# Shaping a nanobody against a fungal HMG box protein

The target is a fungal HMG box domain-containing protein, or one domain of it, from a family known for binding DNA. The site is mostly helical, with aromatic and methionine side chains among many acidic ones, and takes in part of a basic loop.

Target sequence: MPKDETKRPRDRKKKDPNAPKRAMSAYMFFANEQRETVREENPGIAFGQVGKVLGEKWRALTTEEKAPYEKMAQDDKKRYEADKAKYNGTV

Starting nanobody (VHH): EVQLVESGGGLVQPGRSLTLSCAASGFTFYIYYMGWYRQAPGKQRELVAAIRTLRTKYADSVKGRFTISRDNAKNSIYLQMNSLRPEDTALYYCAARSFREPDQRYWGQGTQVTVSS

Folding the sequences together gives this model.
Amino acid sequence: MPKDETKRPRDRKKKDPNAPKRAMSAYMFFANEQRETVREENPGIAFGQVGKVLGEKWRALTTEEKAPYEKMAQDDKKRYEADKAKYNGTV
Amino acid sequence: EVQLVESGGGLVQPGRSLTLSCAASGFTFYIYYMGWYRQAPGKQRELVAAIRTLRTKYADSVKGRFTISRDNAKNSIYLQMNSLRPEDTALYYCAARSFREPDQRYWGQGTQVTVSS
């Protein structure tokens, strides 16, 4: 009897809708910005292959080109810590 | 939630210039994409110019005449419109897209640009 409850990732989305959203990494900011472009440049690309192309594009960026995404991630970490403090009431 | 407010529209003669402004407020540090769109009566809304983290894009019909710029400190973009033509007459909308929900677009209410003799 295949009863693996861990295969229902949708249920984890509802753990607490008021909990602060986790910080995004620099790569996550890049990937969310570029996903549409990858699909446009690769018509018919399979969903699982979009992430591979995004990873390749990320690794091809120079340090200078990565810098704005790294700053976004640093700022988002500060946002997350502030939101977490308010949520926990420990400020 | 992001709010967008456009300004700077008006009535101008052909060949003149206008600068449009759009200020974003609310939860703005997630905004990666801001742009200008326009809609003339009876036509579909079309992209005019957009600015992303690393690059900009212009519609062919405005290249060389319009310039988009961004002031991250003010969470604002601008559209410098030079050599205006009657076909530039439209309602101009500011738009933004968010890193967290990149399929979600935010729109302003629009500012009217009318180019007429």

None of these binders has been made or assayed, and all structures and outcomes are computed. Numbering is sequential along each chain and follows no antibody scheme. Each variant is built on the running best, initially the starting design, and compared with it.

## The CDR2 and CDR3 contacts

The CDR2 swap p.Thr53Val is a predicted loss for binding. The binder's Thr53 hydrogen-bonds to target Glu33 through both backbone and side chain, and rests against target Pro68, Tyr69 and Met72. Valine is similar in shape but has no hydroxyl, which suggests that this group matters. The variant has no reliable pose in which to check the idea.

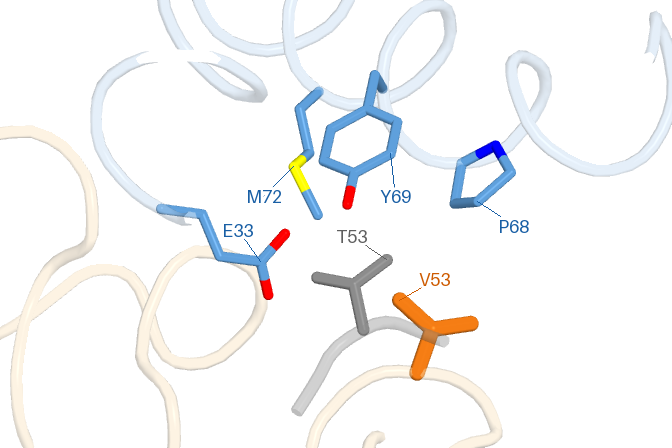
The p.Thr53Val variant is laid onto the earlier pose, with the old side chain gray, the new one orange, and target Glu33, Pro68, Tyr69 and Met72 blue. In every panel, a dashed line is a polar contact in that particular model; only those that persist from model to model count as bonds in the text.

In CDR3, p.Phe99Leu is predicted to strengthen binding. Like phenylalanine, leucine lies against target Phe29, Glu33 and Met72 and makes a backbone hydrogen bond to target Asn32. In CDR1, the binder's own Phe29 loses touch with target Asp76, and its Tyr30 loses a hydrogen bond to target Arg79. These contacts do not explain the gain, though a smaller hydrophobic side chain may fit more easily. This variant becomes the running best.

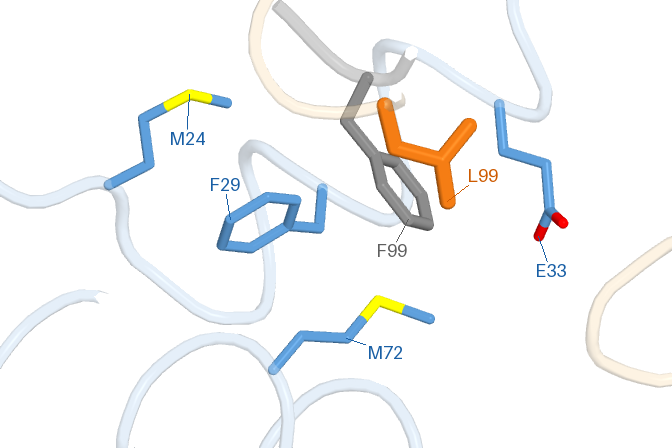
The swap p.Phe99Leu is shown with target Met24, Phe29, Glu33 and Met72.

With p.Arg100Trp, the binder is expected to hold the target less firmly. Arg100 in CDR3 forms a salt bridge with target Asp76, hydrogen-bonds to the backbone of target Arg22 and lies along target Met24 and Phe29, despite the nearby positive charge of target Arg79. Tryptophan touches target Lys21, Met24 and Arg79 but makes neither polar link. New contacts elsewhere, including a salt bridge from binder Arg52 to target Glu36, apparently do not compensate.

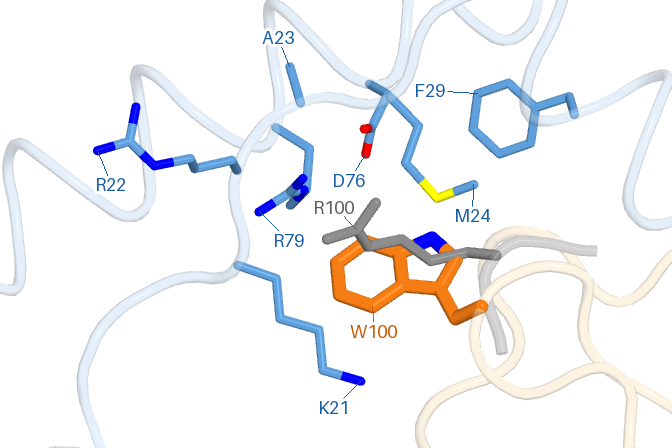
The swap p.Arg100Trp is shown with target Lys21, Arg22, Met24, Phe29, Asp76 and Arg79.

Back in CDR2, p.Thr53Tyr is a computed loss for binding. No dependable pose emerges, but the large ring probably cannot sit against target Pro68, Tyr69 and Met72 while offering a hydroxyl to target Glu33 as threonine does.

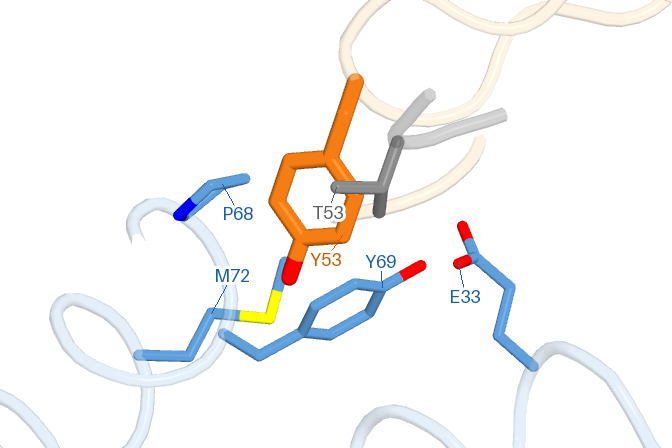
The p.Thr53Tyr variant is laid onto the earlier pose beside target Glu33, Pro68, Tyr69 and Met72.

The swap p.Arg100Tyr is predicted to weaken binding greatly. The variant cannot be placed with confidence, so its contacts are unknown. Tyrosine, like tryptophan, cannot form a salt bridge with target Asp76, and the two results suggest that this position needs arginine's charge and reach.

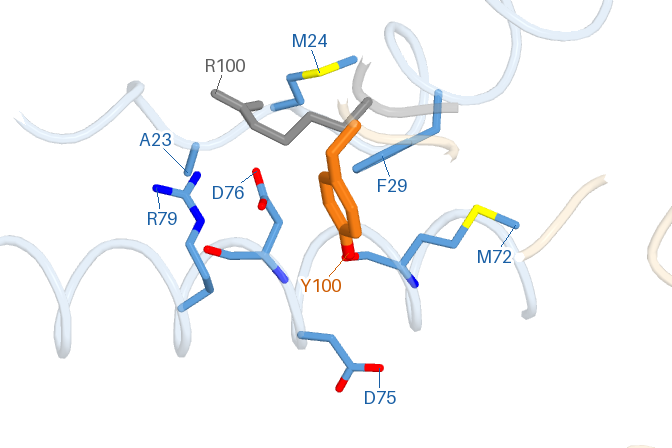
The p.Arg100Tyr variant is laid onto the earlier pose near target Met24, Phe29, Asp76 and Arg79.

With p.Arg97His, the modelled binder holds the target about as firmly. In the running best, Arg97 of CDR3 only grazes target Glu36, and histidine makes no lasting contact, so little seems to be at stake. Arginine stays.

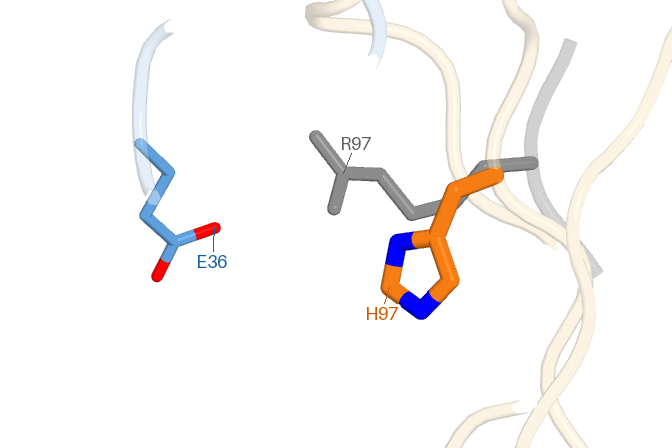
The swap p.Arg97His is shown with target Glu36.

In CDR2, p.Leu54Trp is a predicted loss for binding. Leucine rests on target Glu65 and Tyr69, whereas tryptophan meets target Glu65 and Pro68, and the neighboring binder Thr53 parts from target Met72. Although CDR1 gains contacts, the bulky ring seems to disturb the seating of CDR2.

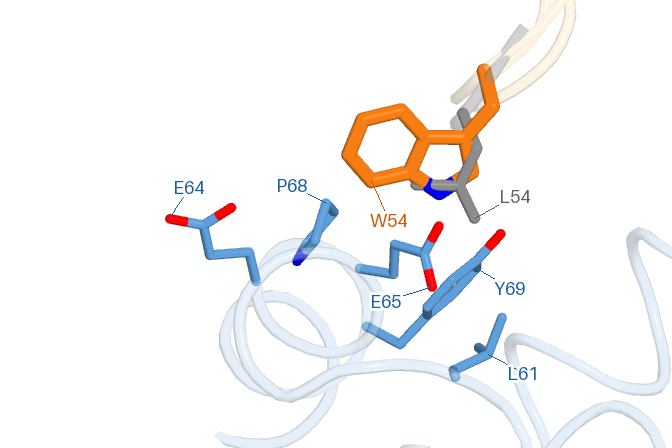
The swap p.Leu54Trp is shown with target Leu61, Glu64, Glu65, Pro68 and Tyr69.

The swap p.Thr53Ile is computed to weaken binding sharply, and it yields no trustworthy pose. Isoleucine keeps threonine's branching but adds bulk and lacks the hydroxyl that bonds to target Glu33. Either difference could contribute.

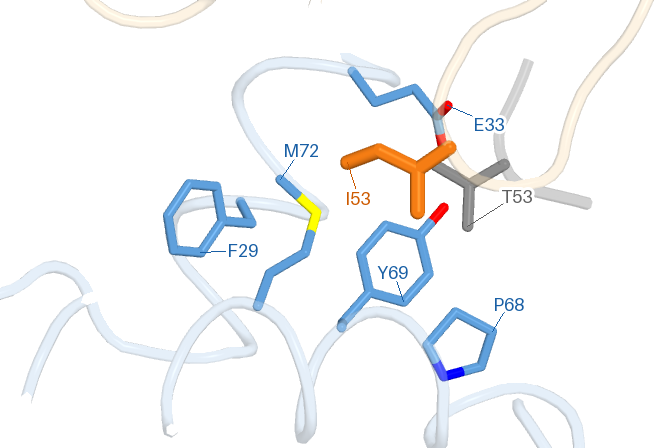
The swap p.Thr53Ile is shown with target Phe29, Glu33, Pro68, Tyr69 and Met72.

With p.Leu54Val, the predicted hold on the target is looser. Valine keeps neither of leucine's contacts with target Glu65 and Tyr69, and binder Thr53 separates from target Tyr69 and Met72, although binder Tyr30 and Arg52 gain contacts. Hydrophobic character alone appears insufficient when the side chain is too short.

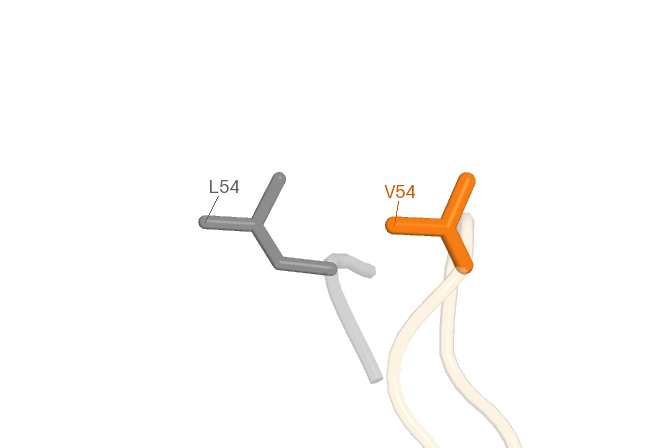
For p.Leu54Val, the old binder is laid onto the new pose, with no target residue near enough to draw.

The swap p.Leu54Asn is a loss for modelled binding. Asparagine is close to leucine in size, yet only brushes target Glu65 and Tyr69. Its polar amide is presumably a poorer partner for the tyrosine ring and the glutamate's carbon chain.

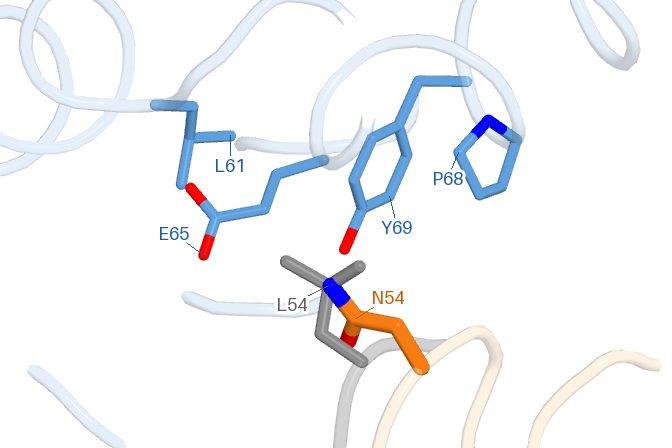
The swap p.Leu54Asn is shown with target Leu61, Glu65, Pro68 and Tyr69.

The swap p.Leu54Gln is predicted to weaken binding. Glutamine is longer than asparagine but finds no stable contact to replace those with target Glu65 and Tyr69. Taken together, the swaps here suggest that both the shape and the nonpolar surface of leucine count.

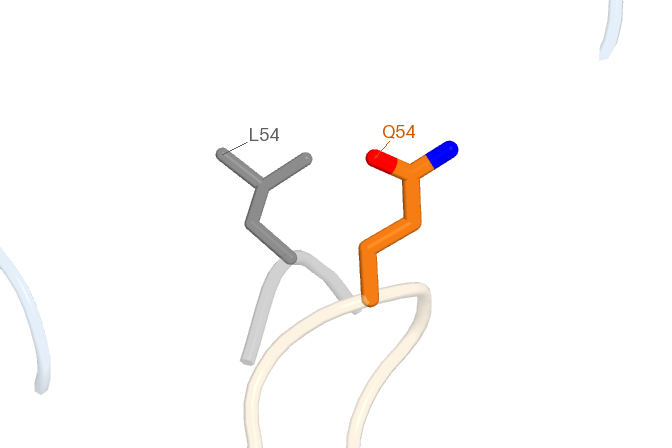
For p.Leu54Gln, the old binder is laid onto the new pose, with no target residue in drawing range.

With p.Gln104Leu, the binder is expected to hold the target about as firmly. Neither side chain at this CDR3 position keeps in touch with the target, so the added hydrophobic surface seems to have no partner. The running best still carries only p.Phe99Leu.

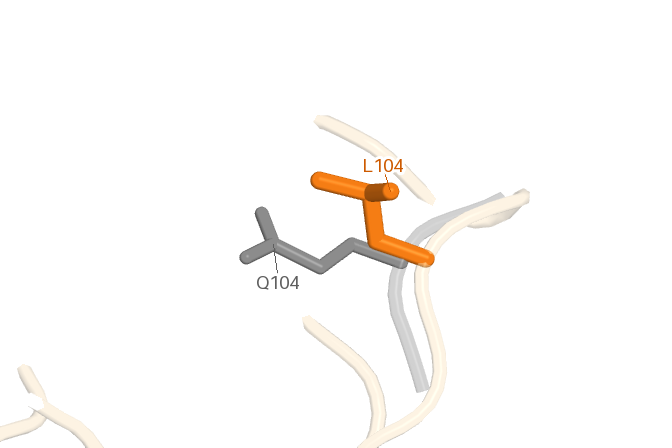
The swap p.Gln104Leu is shown with no target residue close enough to draw.

## CDR1 and its neighbors on the target helices

In CDR1, p.Ile31Met is a predicted gain for binding. Isoleucine has no persistent contact, whereas methionine reaches target Phe29, Met72, Asp75 and Asp76. Binder Arg52 also settles against target Glu33. The longer, unbranched side chain plausibly reaches a surface that isoleucine cannot, and the swap joins the running best.

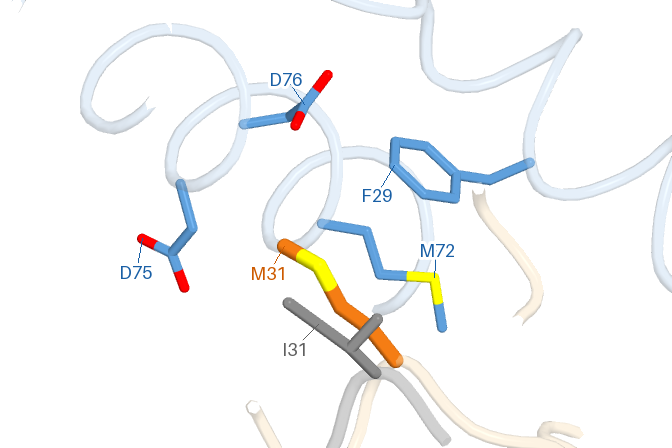
The swap p.Ile31Met is shown with target Phe29, Met72, Asp75 and Asp76.

The swap p.Arg97Tyr is computed to leave binding essentially unchanged. In this running best, Arg97 forms a salt bridge with target Glu36, while tyrosine has no regular partner. The bridge seems to add little, as is common for ion pairs exposed to water. The swap is not kept.

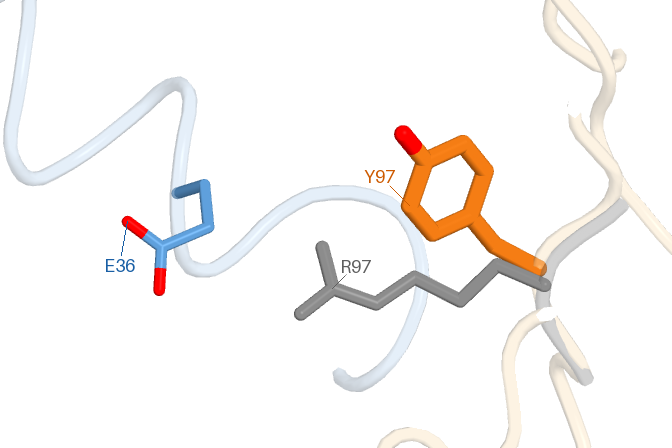
The swap p.Arg97Tyr is shown with target Glu36.

With p.Thr53Tyr, now alongside Met31, the binder is predicted to hold the target far less firmly. Threonine's bonds to target Glu33 and its fit against target Pro68, Tyr69 and Met72 again give way to an uncertain pose. The change in CDR1 apparently creates no room for a ring here.

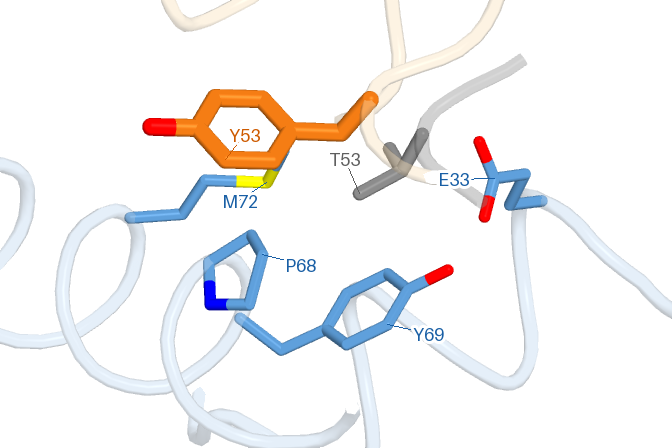
The swap p.Thr53Tyr is shown with target Glu33, Pro68, Tyr69 and Met72.

## Around target Glu33 and Met72

In CDR2, p.Arg52Gly is a large predicted gain for binding. Arginine leans on target Glu33 and hydrogen-bonds to target Thr37, while glycine scarcely meets that glutamate. Binder Arg97 gains a hydrogen bond to the backbone of target Asn32, and binder Met31 loses contact with target Asp75.

The contacts alone do not account for so large an effect. Removing a long side chain may relieve crowding, or glycine's flexible backbone may let the loop settle better. This variant becomes the running best.

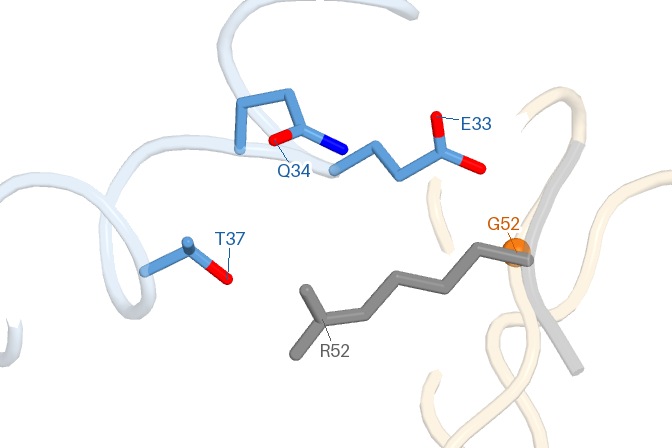
The swap p.Arg52Gly is shown with target Glu33, Gln34 and Thr37.

In CDR1, p.Tyr33Asp is predicted to leave binding about the same. The binder's tyrosine rests on target Glu33, and aspartate instead puts a like charge near it. Binder Thr53 loses its side-chain hydrogen bond to that glutamate, while binder Leu54 leaves target Glu65 and gains backbone hydrogen bonds to target Glu33 and Gln34. The gains may offset the losses, and tyrosine stays.

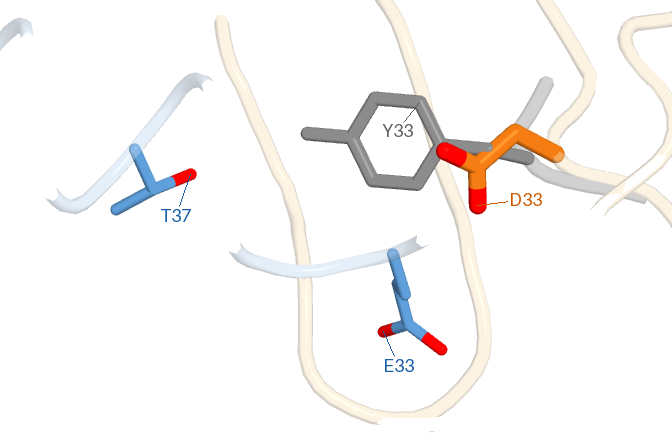
The swap p.Tyr33Asp is shown with target Glu33 and Thr37.

With p.Met31Leu, the modelled binder holds the target about as firmly. In the running best, Met31 lies against target Met72, and leucine does likewise. Either nonpolar side chain appears adequate, and methionine is retained.

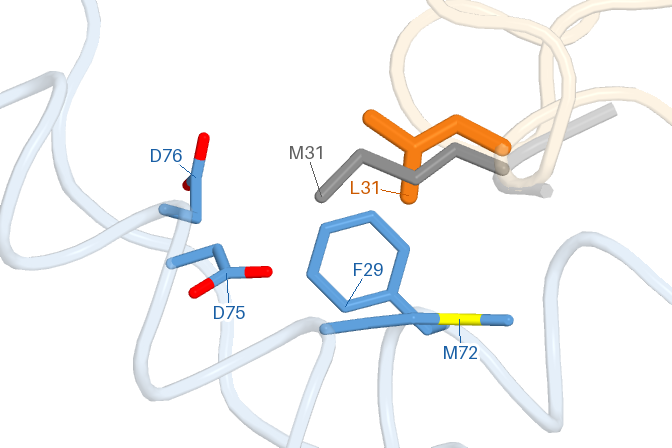
The swap p.Met31Leu is shown with target Phe29, Met72, Asp75 and Asp76.

Next to the binder's Gly52, p.Thr53Ile is a predicted loss for binding. Isoleucine keeps the backbone hydrogen bond to target Glu33 and the contacts with target Pro68 and Tyr69, and adds packing against target Glu33 and Met72. It lacks the side-chain hydrogen bond, which the extra packing apparently cannot replace.

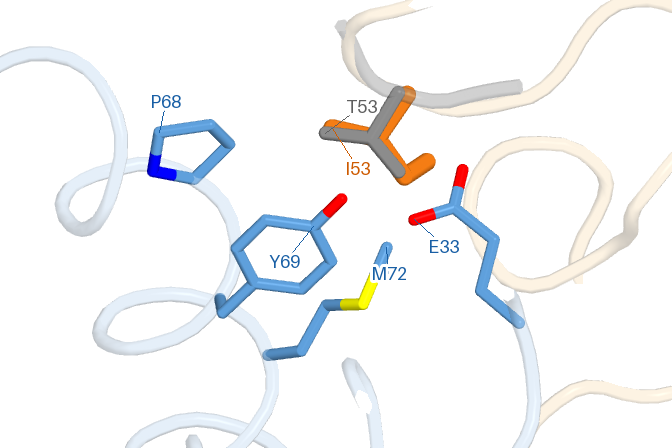
The swap p.Thr53Ile is shown with target Glu33, Pro68, Tyr69 and Met72.

## The interface as a whole

The best design overall is p.Ile31Met + p.Arg52Gly + p.Phe99Leu. It is predicted to bind far better than the starting nanobody, and its interface is modelled with confidence.

Final sequence: EVQLVESGGGLVQPGRSLTLSCAASGFTFYMYYMGWYRQAPGKQRELVAAIGTLRTKYADSVKGRFTISRDNAKNSIYLQMNSLRPEDTALYYCAARSLREPDQRYWGQGTQVTVSS

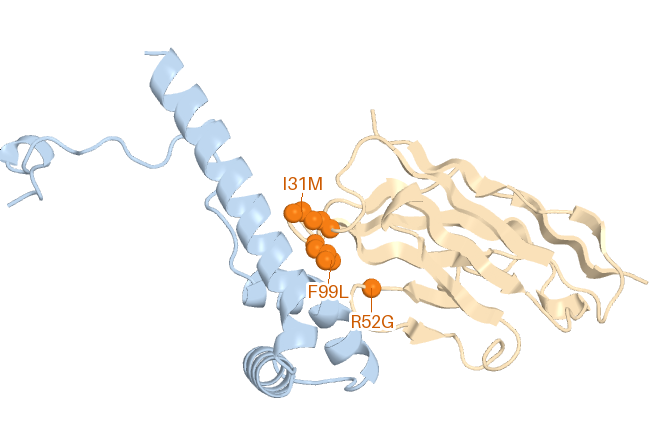
The final complex shows the target in pale blue and the binder in pale orange, with p.Ile31Met + p.Arg52Gly + p.Phe99Leu as orange spheres.

The predictions favor a binder anchored by positions 53 and 54 in CDR2 and positions 99 and 100 in CDR3. Position 53 prefers threonine, compact and able to hydrogen-bond to target Glu33. Position 54 prefers leucine, which in the final design rests on target Leu61, Glu65 and Tyr69. Just before this pair, glycine is strongly favored over arginine at position 52.

In CDR3, leucine at 99 is favored over phenylalanine against target Phe29 and Met72, and arginine at 100 links target Asp76 with the backbone of target Arg22. In CDR1, methionine or leucine at 31 adds nonpolar contact with target Met72. Binder positions 33, 97 and 104 tolerate the swaps tried without benefiting from them.

The predictions advise against valine, isoleucine or tyrosine at binder position 53, against shorter, bulkier or polar side chains at 54, and against an aromatic ring in place of arginine at 100.